User: The target is a polymerase nucleotidyl transferase domain-containing protein from the Parcubacteria group.

Target sequence: MTLEELKYKTESVFDKYPIKYAGVFGSFARGEEKSDSDVDIMIDYYRPFSLLDLIGLENNLKDLLQKKVDVVTENGASKYMKPNMLRDLKVFYGSR

Starting minibinder: MESNYELMLRVYEVLIRALRGSPKALAFVEQIRRKFRRMAPDNQDDVDQHLYDARALRDWARENYPGLITPEARRELDEIIRQMQ

Predicted complex (target, then binder):
């Protein structure tokens, strides 16, 4: 699945939430994904936005893409891991 | 005095007990709890976010599973949320 395909498939789902941006990182962003790899997505959002919204978004993406999806928020990412995540980040919805 | 992080753990405990009759509801709450526990420590100090999440969870549970949320569970959730303020 290409980044452009990810973008057009998921746009209507992200439109339902106050999402500032969404980007892929990890193996998918590096072109190293395996068939059973998670699609790792980082988001930032406008408040209010609950953990229910986060899990609802994640579950909608899992159902839509028929893949493992892990959504993390920029503010929820570990300060030790965040620089690596941001280095690989390829934004496909909104803008940082 | 309990932190809002500790109070959120109690919210999850109440909901997991109450929603045992719905595997779907239980799985959803467990997903949220797992994500909550993976968040960075500086998120633990976001008092307004925890209060918003706790209210959202309470309202979601009452709206979607009214038959599983007993008056006792409602009182427990309301009391925990009162302590967050």
């Amino acid at each position: 699945m290409t980044l452009e395909e990810l973008k057009y498939k998921t746009e209507s789902v992200f439109d339902k939430y106050p999402i500032k941006y969404a980007g892929v990182f990890g193996s998918f962003a590096r072109g190293e994904e395996k068939s059973d790899s998670d699609v790792d997505i980082m988001i930032d959002y406008y408040r209010p936005f609950s953990l229910l919204d986060l899990i609802g978004l994640e579950n909608n993406l899992k159902d839509l893409l028929q893949k493992k999806v892990d959504v993390v928020t920029e503010n929820g990412a570990s300060k030790y891991m965040k620089p690596n995540m941001l280095r690989d980040l390829k934004v496909f919805y909104g803008s940082r | 005095m309990e932190s809002n992080y500790e109070l959120m753990l109690r919210v999850y405990e109440v909901l997991i007990r109450a929603l045992r009759g719905s595997p779907k509801a239980l799985a959803f709450v467990e997903q949220i709890r797992r994500k909550f526990r993976r968040m960075a420590p500086d998120n633990q100090d976001d008092v307004d976010q925890h209060l918003y999440d706790a209210r959202a969870l309470r309202d979601w549970a009452r709206e979607n599973y009214p038959g599983l949320i007993t008056p006792e569970a409602r009182r427990e959730l309301d009391e925990i949320i009162r302590q967050m303020q």

Reply: Every structure and binding effect discussed here is predicted by computation rather than measured.

User: What does the binder mutation D42N do?

Reply: Predicted affinity rises, and this candidate becomes the parent. Asp42, on helix 2, only grazes target Asn75, whereas Asn42 hydrogen-bonds to the backbone of target Gly76 and packs against Gly76, Ala77 and Ser78. The amide can donate a hydrogen bond where the carboxylate cannot, which probably outweighs the loss of binder Ala40's backbone bond to Gly76.

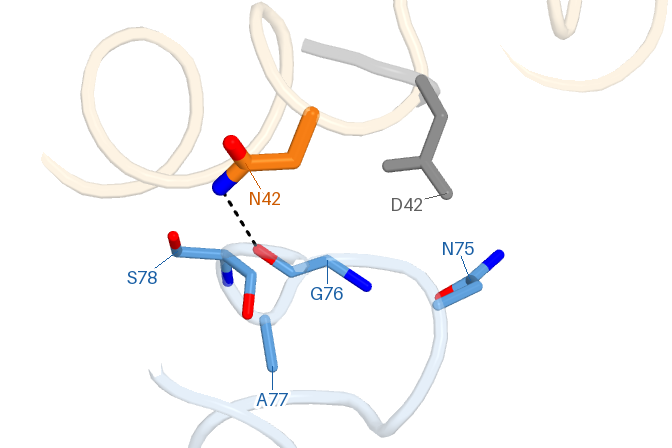
D42N beside target Asn75 to Ser78, with the old side chain overlaid in gray, the new one in orange and target residues in blue. The close-ups each come from a single predicted structure, whose polar contacts are dashed; the text counts only contacts that most of the models share.

User: How about Q31Y/R38H/N42T/Y52L?

Reply: Predicted affinity falls sharply. His38 lacks the arginine's salt bridge to target Asp70, and Thr42 gives up the hold on the target's Gly76 loop. Tyr31 switches its hydrogen bond from target Asn59 to Glu58, while binder Leu52, on helix 3, keeps the tyrosine's packing partners. The losses at 38 and 42 are plausible causes, though neither is isolated.

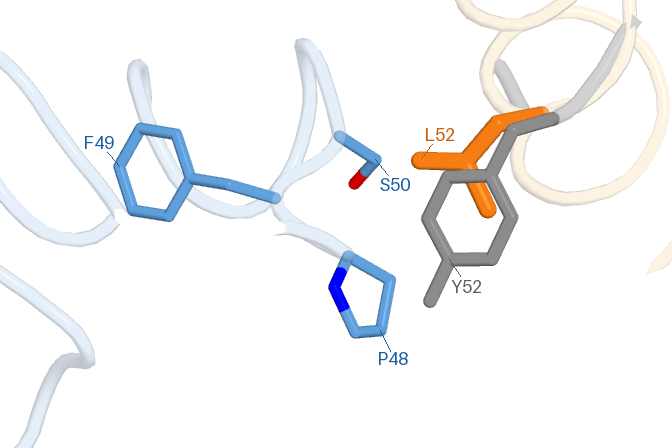
Y52L with target Pro48, Phe49 and Ser50.

User: And Y12F/R38L/D53T/W60F?

Reply: This set is predicted to be damaging. Leu38 cannot form the bridge to target Asp70, and Phe60 hardly reaches target Leu52, which the larger tryptophan rests against. Thr53 preserves the aspartate's bond to the backbone of target Leu51, and Phe12 loses only a marginal contact. That suggests positions 38 and 60, without separating them.

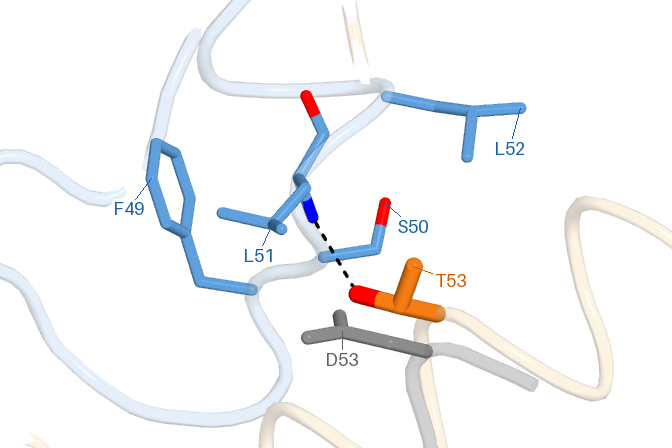
D53T with target Phe49 to Leu52.

User: What happens with I32A?

Reply: Predicted affinity holds steady, and the parent is kept. Ile32, on helix 2, sits against the hydrophobic patch of target Leu51, Leu52 and Ile55, which alanine only skims. New contacts, including a hydrogen bond from binder Gln31 to target Glu58, may compensate.

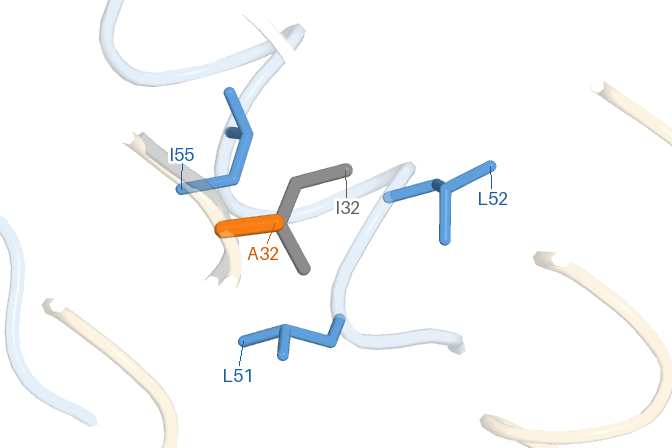
I32A with target Leu51, Leu52 and Ile55.

User: What about D53Y?

Reply: It is predicted to be severely damaging. Asp53, on helix 3, hydrogen-bonds to the backbone of target Leu51. Tyrosine lies against target Ser50 and Leu51 without making that bond, and binder Asn42 also loses its bond to target Gly76. The site seems to suit a short hydrogen-bond acceptor, and a bulky ring may disturb how the binder sits.

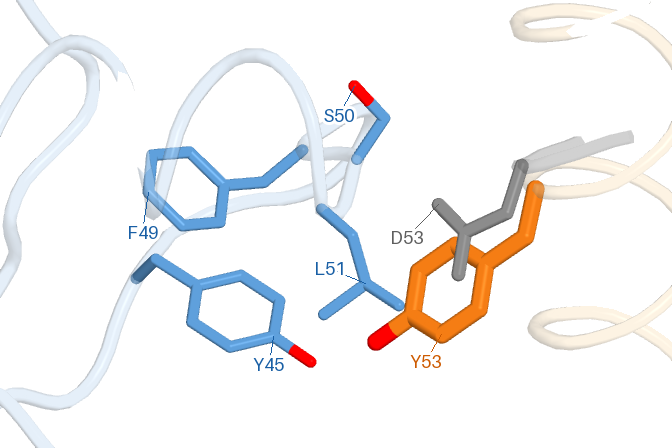
D53Y with target Tyr45, Phe49, Ser50 and Leu51.

User: How does F28H/Q31L/Y52L/A56P fare?

Reply: Predicted affinity falls steeply, and the binder shifts on the target. His28 loses the phenylalanine's packing against target Leu52 and Ile55, Leu31 loses the bond to target Asn59, and binder residue 52 leaves the target's Pro48 to Ser50 loop. Pro56 meets target Ser50, but proline lacks a backbone NH and may distort helix 3. Any of these could contribute.

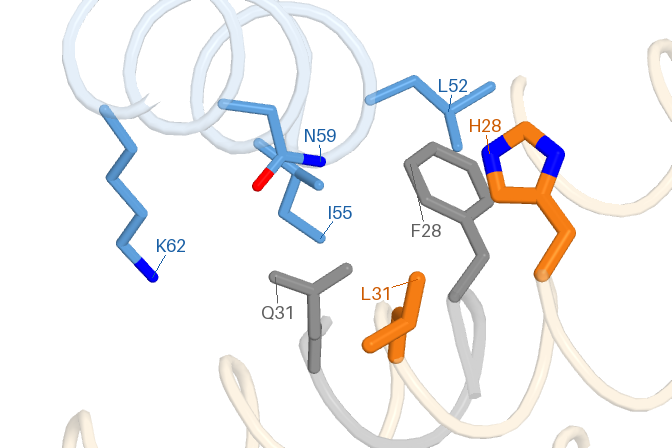
F28H/Q31L with target Leu52, Ile55, Asn59 and Lys62.

User: Does F36Y change anything?

Reply: The mutation is predicted to be tolerated, with no gain to carry forward. Either ring on helix 2 rests against target Leu51, and the added hydroxyl finds no hydrogen-bond partner on the target.

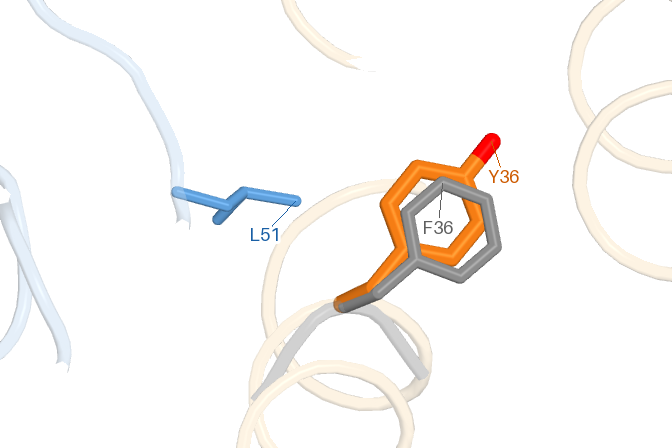
F36Y with target Leu51.

User: And D46Y?

Reply: Here predicted affinity falls. Asp46, in a binder loop, forms a salt bridge with target Arg47, while the uncharged tyrosine merely brushes target Leu51, Asn75 and Gly76. Binder Asn42 loses its bond to Gly76 too, so the cost may reflect both the missing charge pair and disturbed neighboring contacts.

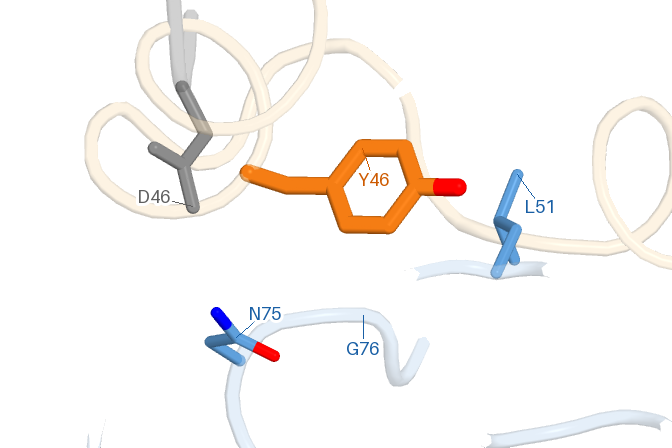
D46Y, with the old binder overlaid on the new pose, near target Leu51, Asn75 and Gly76.

User: What does N43L do?

Reply: Predicted affinity is about unchanged, so the parent keeps Asn43. In this loop position, leucine packs against target Asn75 and Gly76, which asparagine scarcely reaches. Binder Asn42 meanwhile loses contact with target Ser78, perhaps offsetting the added packing.

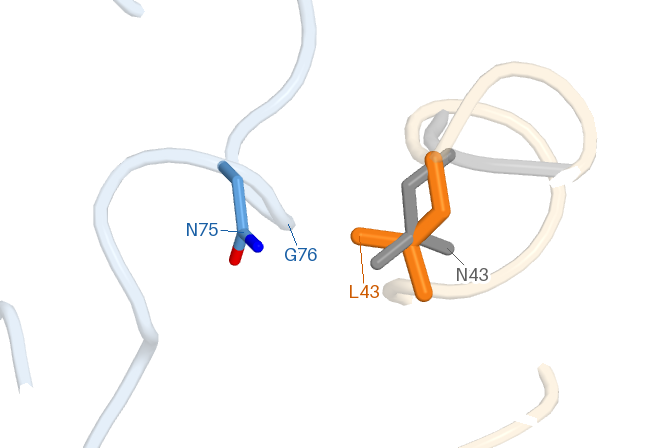
N43L with target Asn75 and Gly76.

User: How about Q31K/I32L/Y52L/A56L?

Reply: The combination is predicted to be damaging. Lys31 adds a salt bridge to target Glu58, Leu32 keeps the isoleucine's partners, and residue 56 stays peripheral. However, binder Leu52 retains only target Ser50 of the three loop residues the tyrosine covers. Binder Phe36 and Leu57 also come away from target Leu51 and Leu52, respectively. The lost packing apparently outweighs the new charge pair.

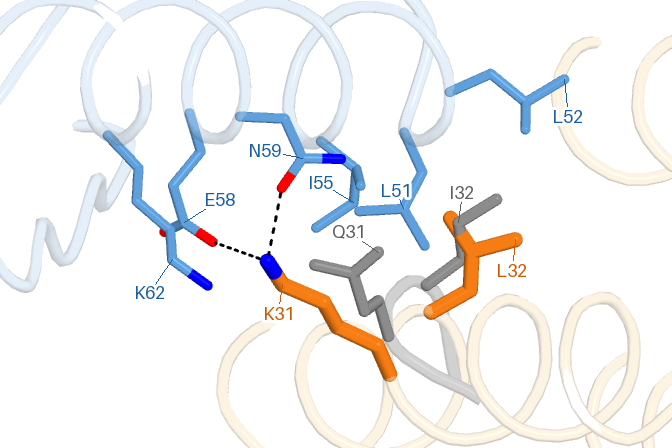
Q31K/I32L with target Leu51, Leu52, Ile55, Glu58 and Asn59.

User: What happens with F28T/Q31M/I32E/D53Q?

Reply: Predicted affinity falls a long way. The candidate has no reliable placement on the target, so its contacts cannot be read. In the parent, Phe28 and Ile32 cover the target's hydrophobic patch, while Gln31 and Asp53 supply hydrogen bonds. Removing a ring and putting a charge against that patch is likely unfavorable, but no single mutation can be blamed.

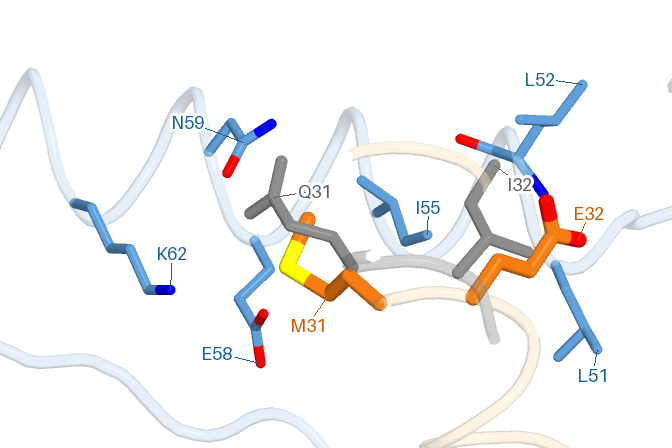
Q31M/I32E with target Leu51, Leu52, Ile55, Glu58 and Asn59.

User: And P41K?

Reply: It is predicted to be tolerated, and the parent stays. Neither proline nor lysine makes a lasting target contact from this helix 2 position, which probably explains the indifference.

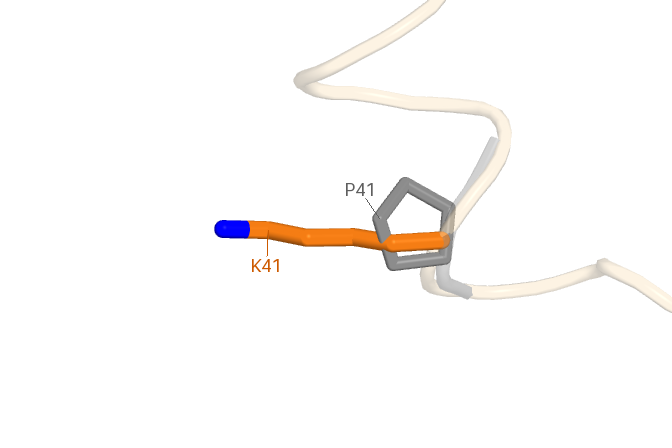
P41K, with no target residue near enough to draw.

User: What about N4H/Y12L/M39E/N43M?

Reply: This set is predicted to be advantageous, and all four mutations join D42N in the new parent. Met39, on helix 2, packs against target Leu54, Val72, Thr73 and Gly76. Glu39 keeps the latter two and hydrogen-bonds to both the side chain and backbone of Thr73. Met43 settles against target Asn75 and Gly76, and binder Arg38 gains a bond to the backbone of target Val71. His4 and Leu12, on helix 1, have no stable target contact. Closer engagement of the target strand may help, but the credit belongs to the set.

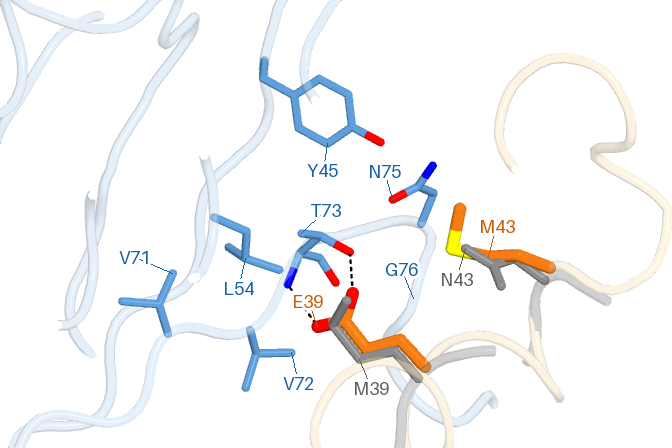
M39E/N43M with target Leu54, Val71 to Thr73, Asn75 and Gly76.

User: How does M8F/Q31M/F36V/Q49E compare with that parent?

Reply: There is a large fall in predicted affinity. Phe8 reaches target Leu51, and Glu49 trades a bond to the backbone of target Phe49 for a hydrogen bond to Tyr45 and a salt bridge to Arg47. But Met31 drops the bond to target Asn59, Val36 hardly reaches target Leu51, and binder Ile32 loses its packing across the hydrophobic patch. Since I32A sheds similar packing at no clear cost, the damage may come from several changes together.

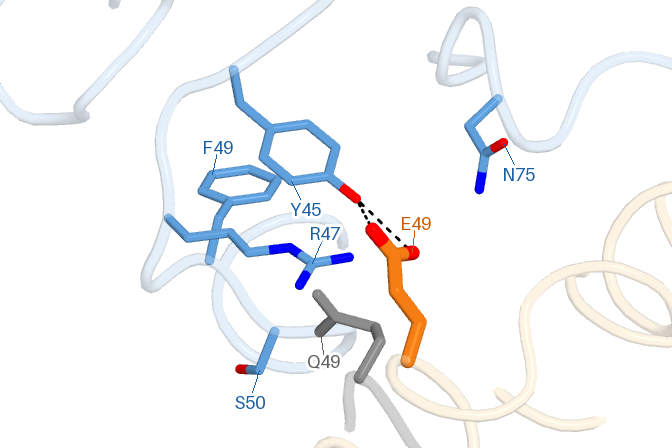
Q49E with target Tyr45, Arg47 and Phe49.

User: What does Q49F do?

Reply: Predicted affinity stays level, and the mutation is not kept. The glutamine on helix 3 bonds to the backbone of target Phe49, whereas the new ring leans on target Arg47. One contact seems able to stand in for the other.

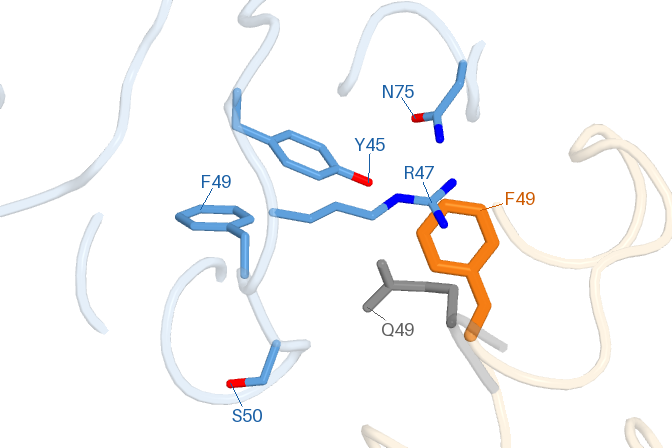
Q49F with target Tyr45, Arg47 and Phe49.

User: And E39L?

Reply: Leucine is predicted to be tolerated, though the parent retains Glu39. The hydrogen bonds to target Thr73 vanish, as does binder Arg38's bond to target Val71, and Leu39 packs against target Val72 and Gly76. Nonpolar packing can apparently replace those bonds, a reason for caution in crediting them with the earlier gain.

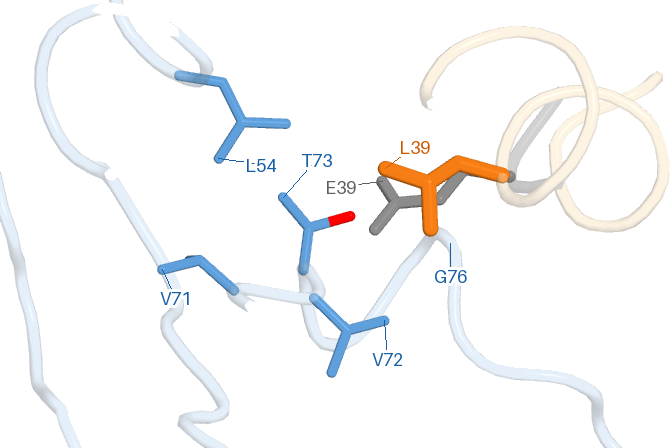
E39L with target Leu54, Val71 to Thr73 and Gly76.

User: How about Q31L/K35L/R38Y/N42L?

Reply: These mutations are predicted to be highly damaging. Lys35 forms salt bridges with target Glu58 and Asp70 and bonds to the Val71 backbone, while Leu35 keeps only the packing against target Ile55. Tyr38 loses the arginine's links to Asp70 and Val71, and Leu31 and Leu42 lose the bonds to target Asn59 and Gly76. Stripping this polar network from helix 2 probably leaves the target's acidic and backbone groups without partners, though each mutation's share is unknown.

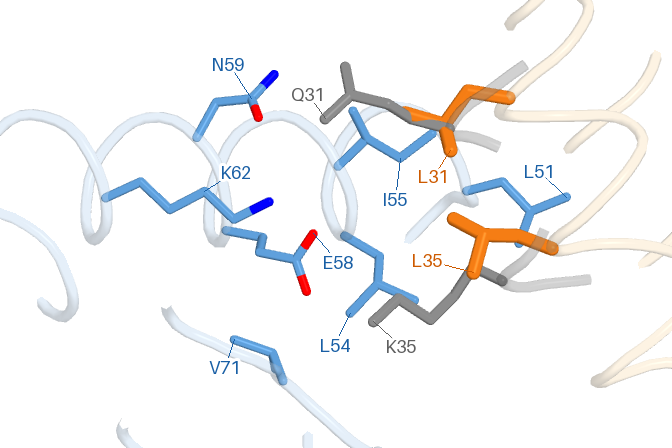
Q31L/K35L with target Leu54, Ile55, Glu58, Asn59 and Val71.

User: Which candidate is best overall, and what does this target want from a binder?

Reply: The best carries N4H/Y12L/M39E/D42N/N43M. Its predicted affinity is far above that of the starting design, and its interface is modelled with confidence.

Final sequence: MESHYELMLRVLEVLIRALRGSPKALAFVEQIRRKFRREAPNMQDDVDQHLYDARALRDWARENYPGLITPEARRELDEIIRQMQ

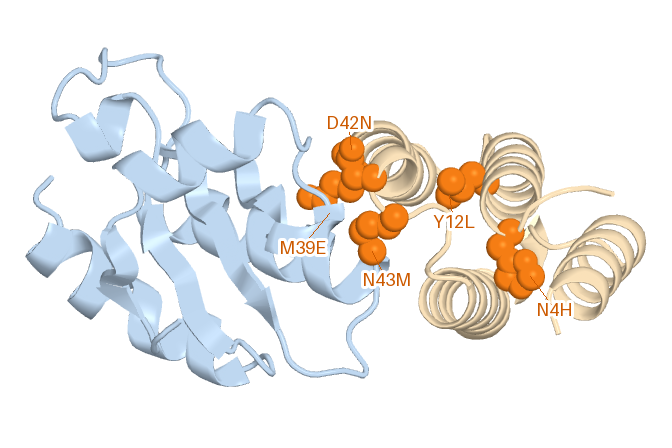
The final complex, with the target in pale blue, the binder in pale orange and the side chains that differ from the start as orange spheres.

The predictions favor a hydrophobic center surrounded by well-matched polar groups. The clearest evidence, from single mutations, supports three binder residues: Asn42, an amide for the backbone of target Gly76; Asp53, a short acceptor for the backbone of target Leu51; and Asp46, an acid facing target Arg47.

Combined mutations suggest, less directly, keeping the binder's positive Lys35 and Arg38 by the target's acidic Glu58 and Asp70, and its polar Gln31 by target Asn59. They also favor large nonpolar side chains, as in binder Phe28, Phe36 and Trp60, over target Leu51, Leu52 and Ile55, and the ring of binder Tyr52 along target Pro48 to Ser50.

There is latitude elsewhere in the binder. Taken individually, alanine at 32, tyrosine at 36, leucine at 39 or 43, lysine at 41 and phenylalanine at 49 are predicted to be tolerated. The predictions disfavor tyrosine in place of Asp46 or Asp53, wholesale replacement of helix 2's polar contacts with hydrophobic residues, and combinations that put polar or charged side chains at 28 and 32, against the target's hydrophobic patch.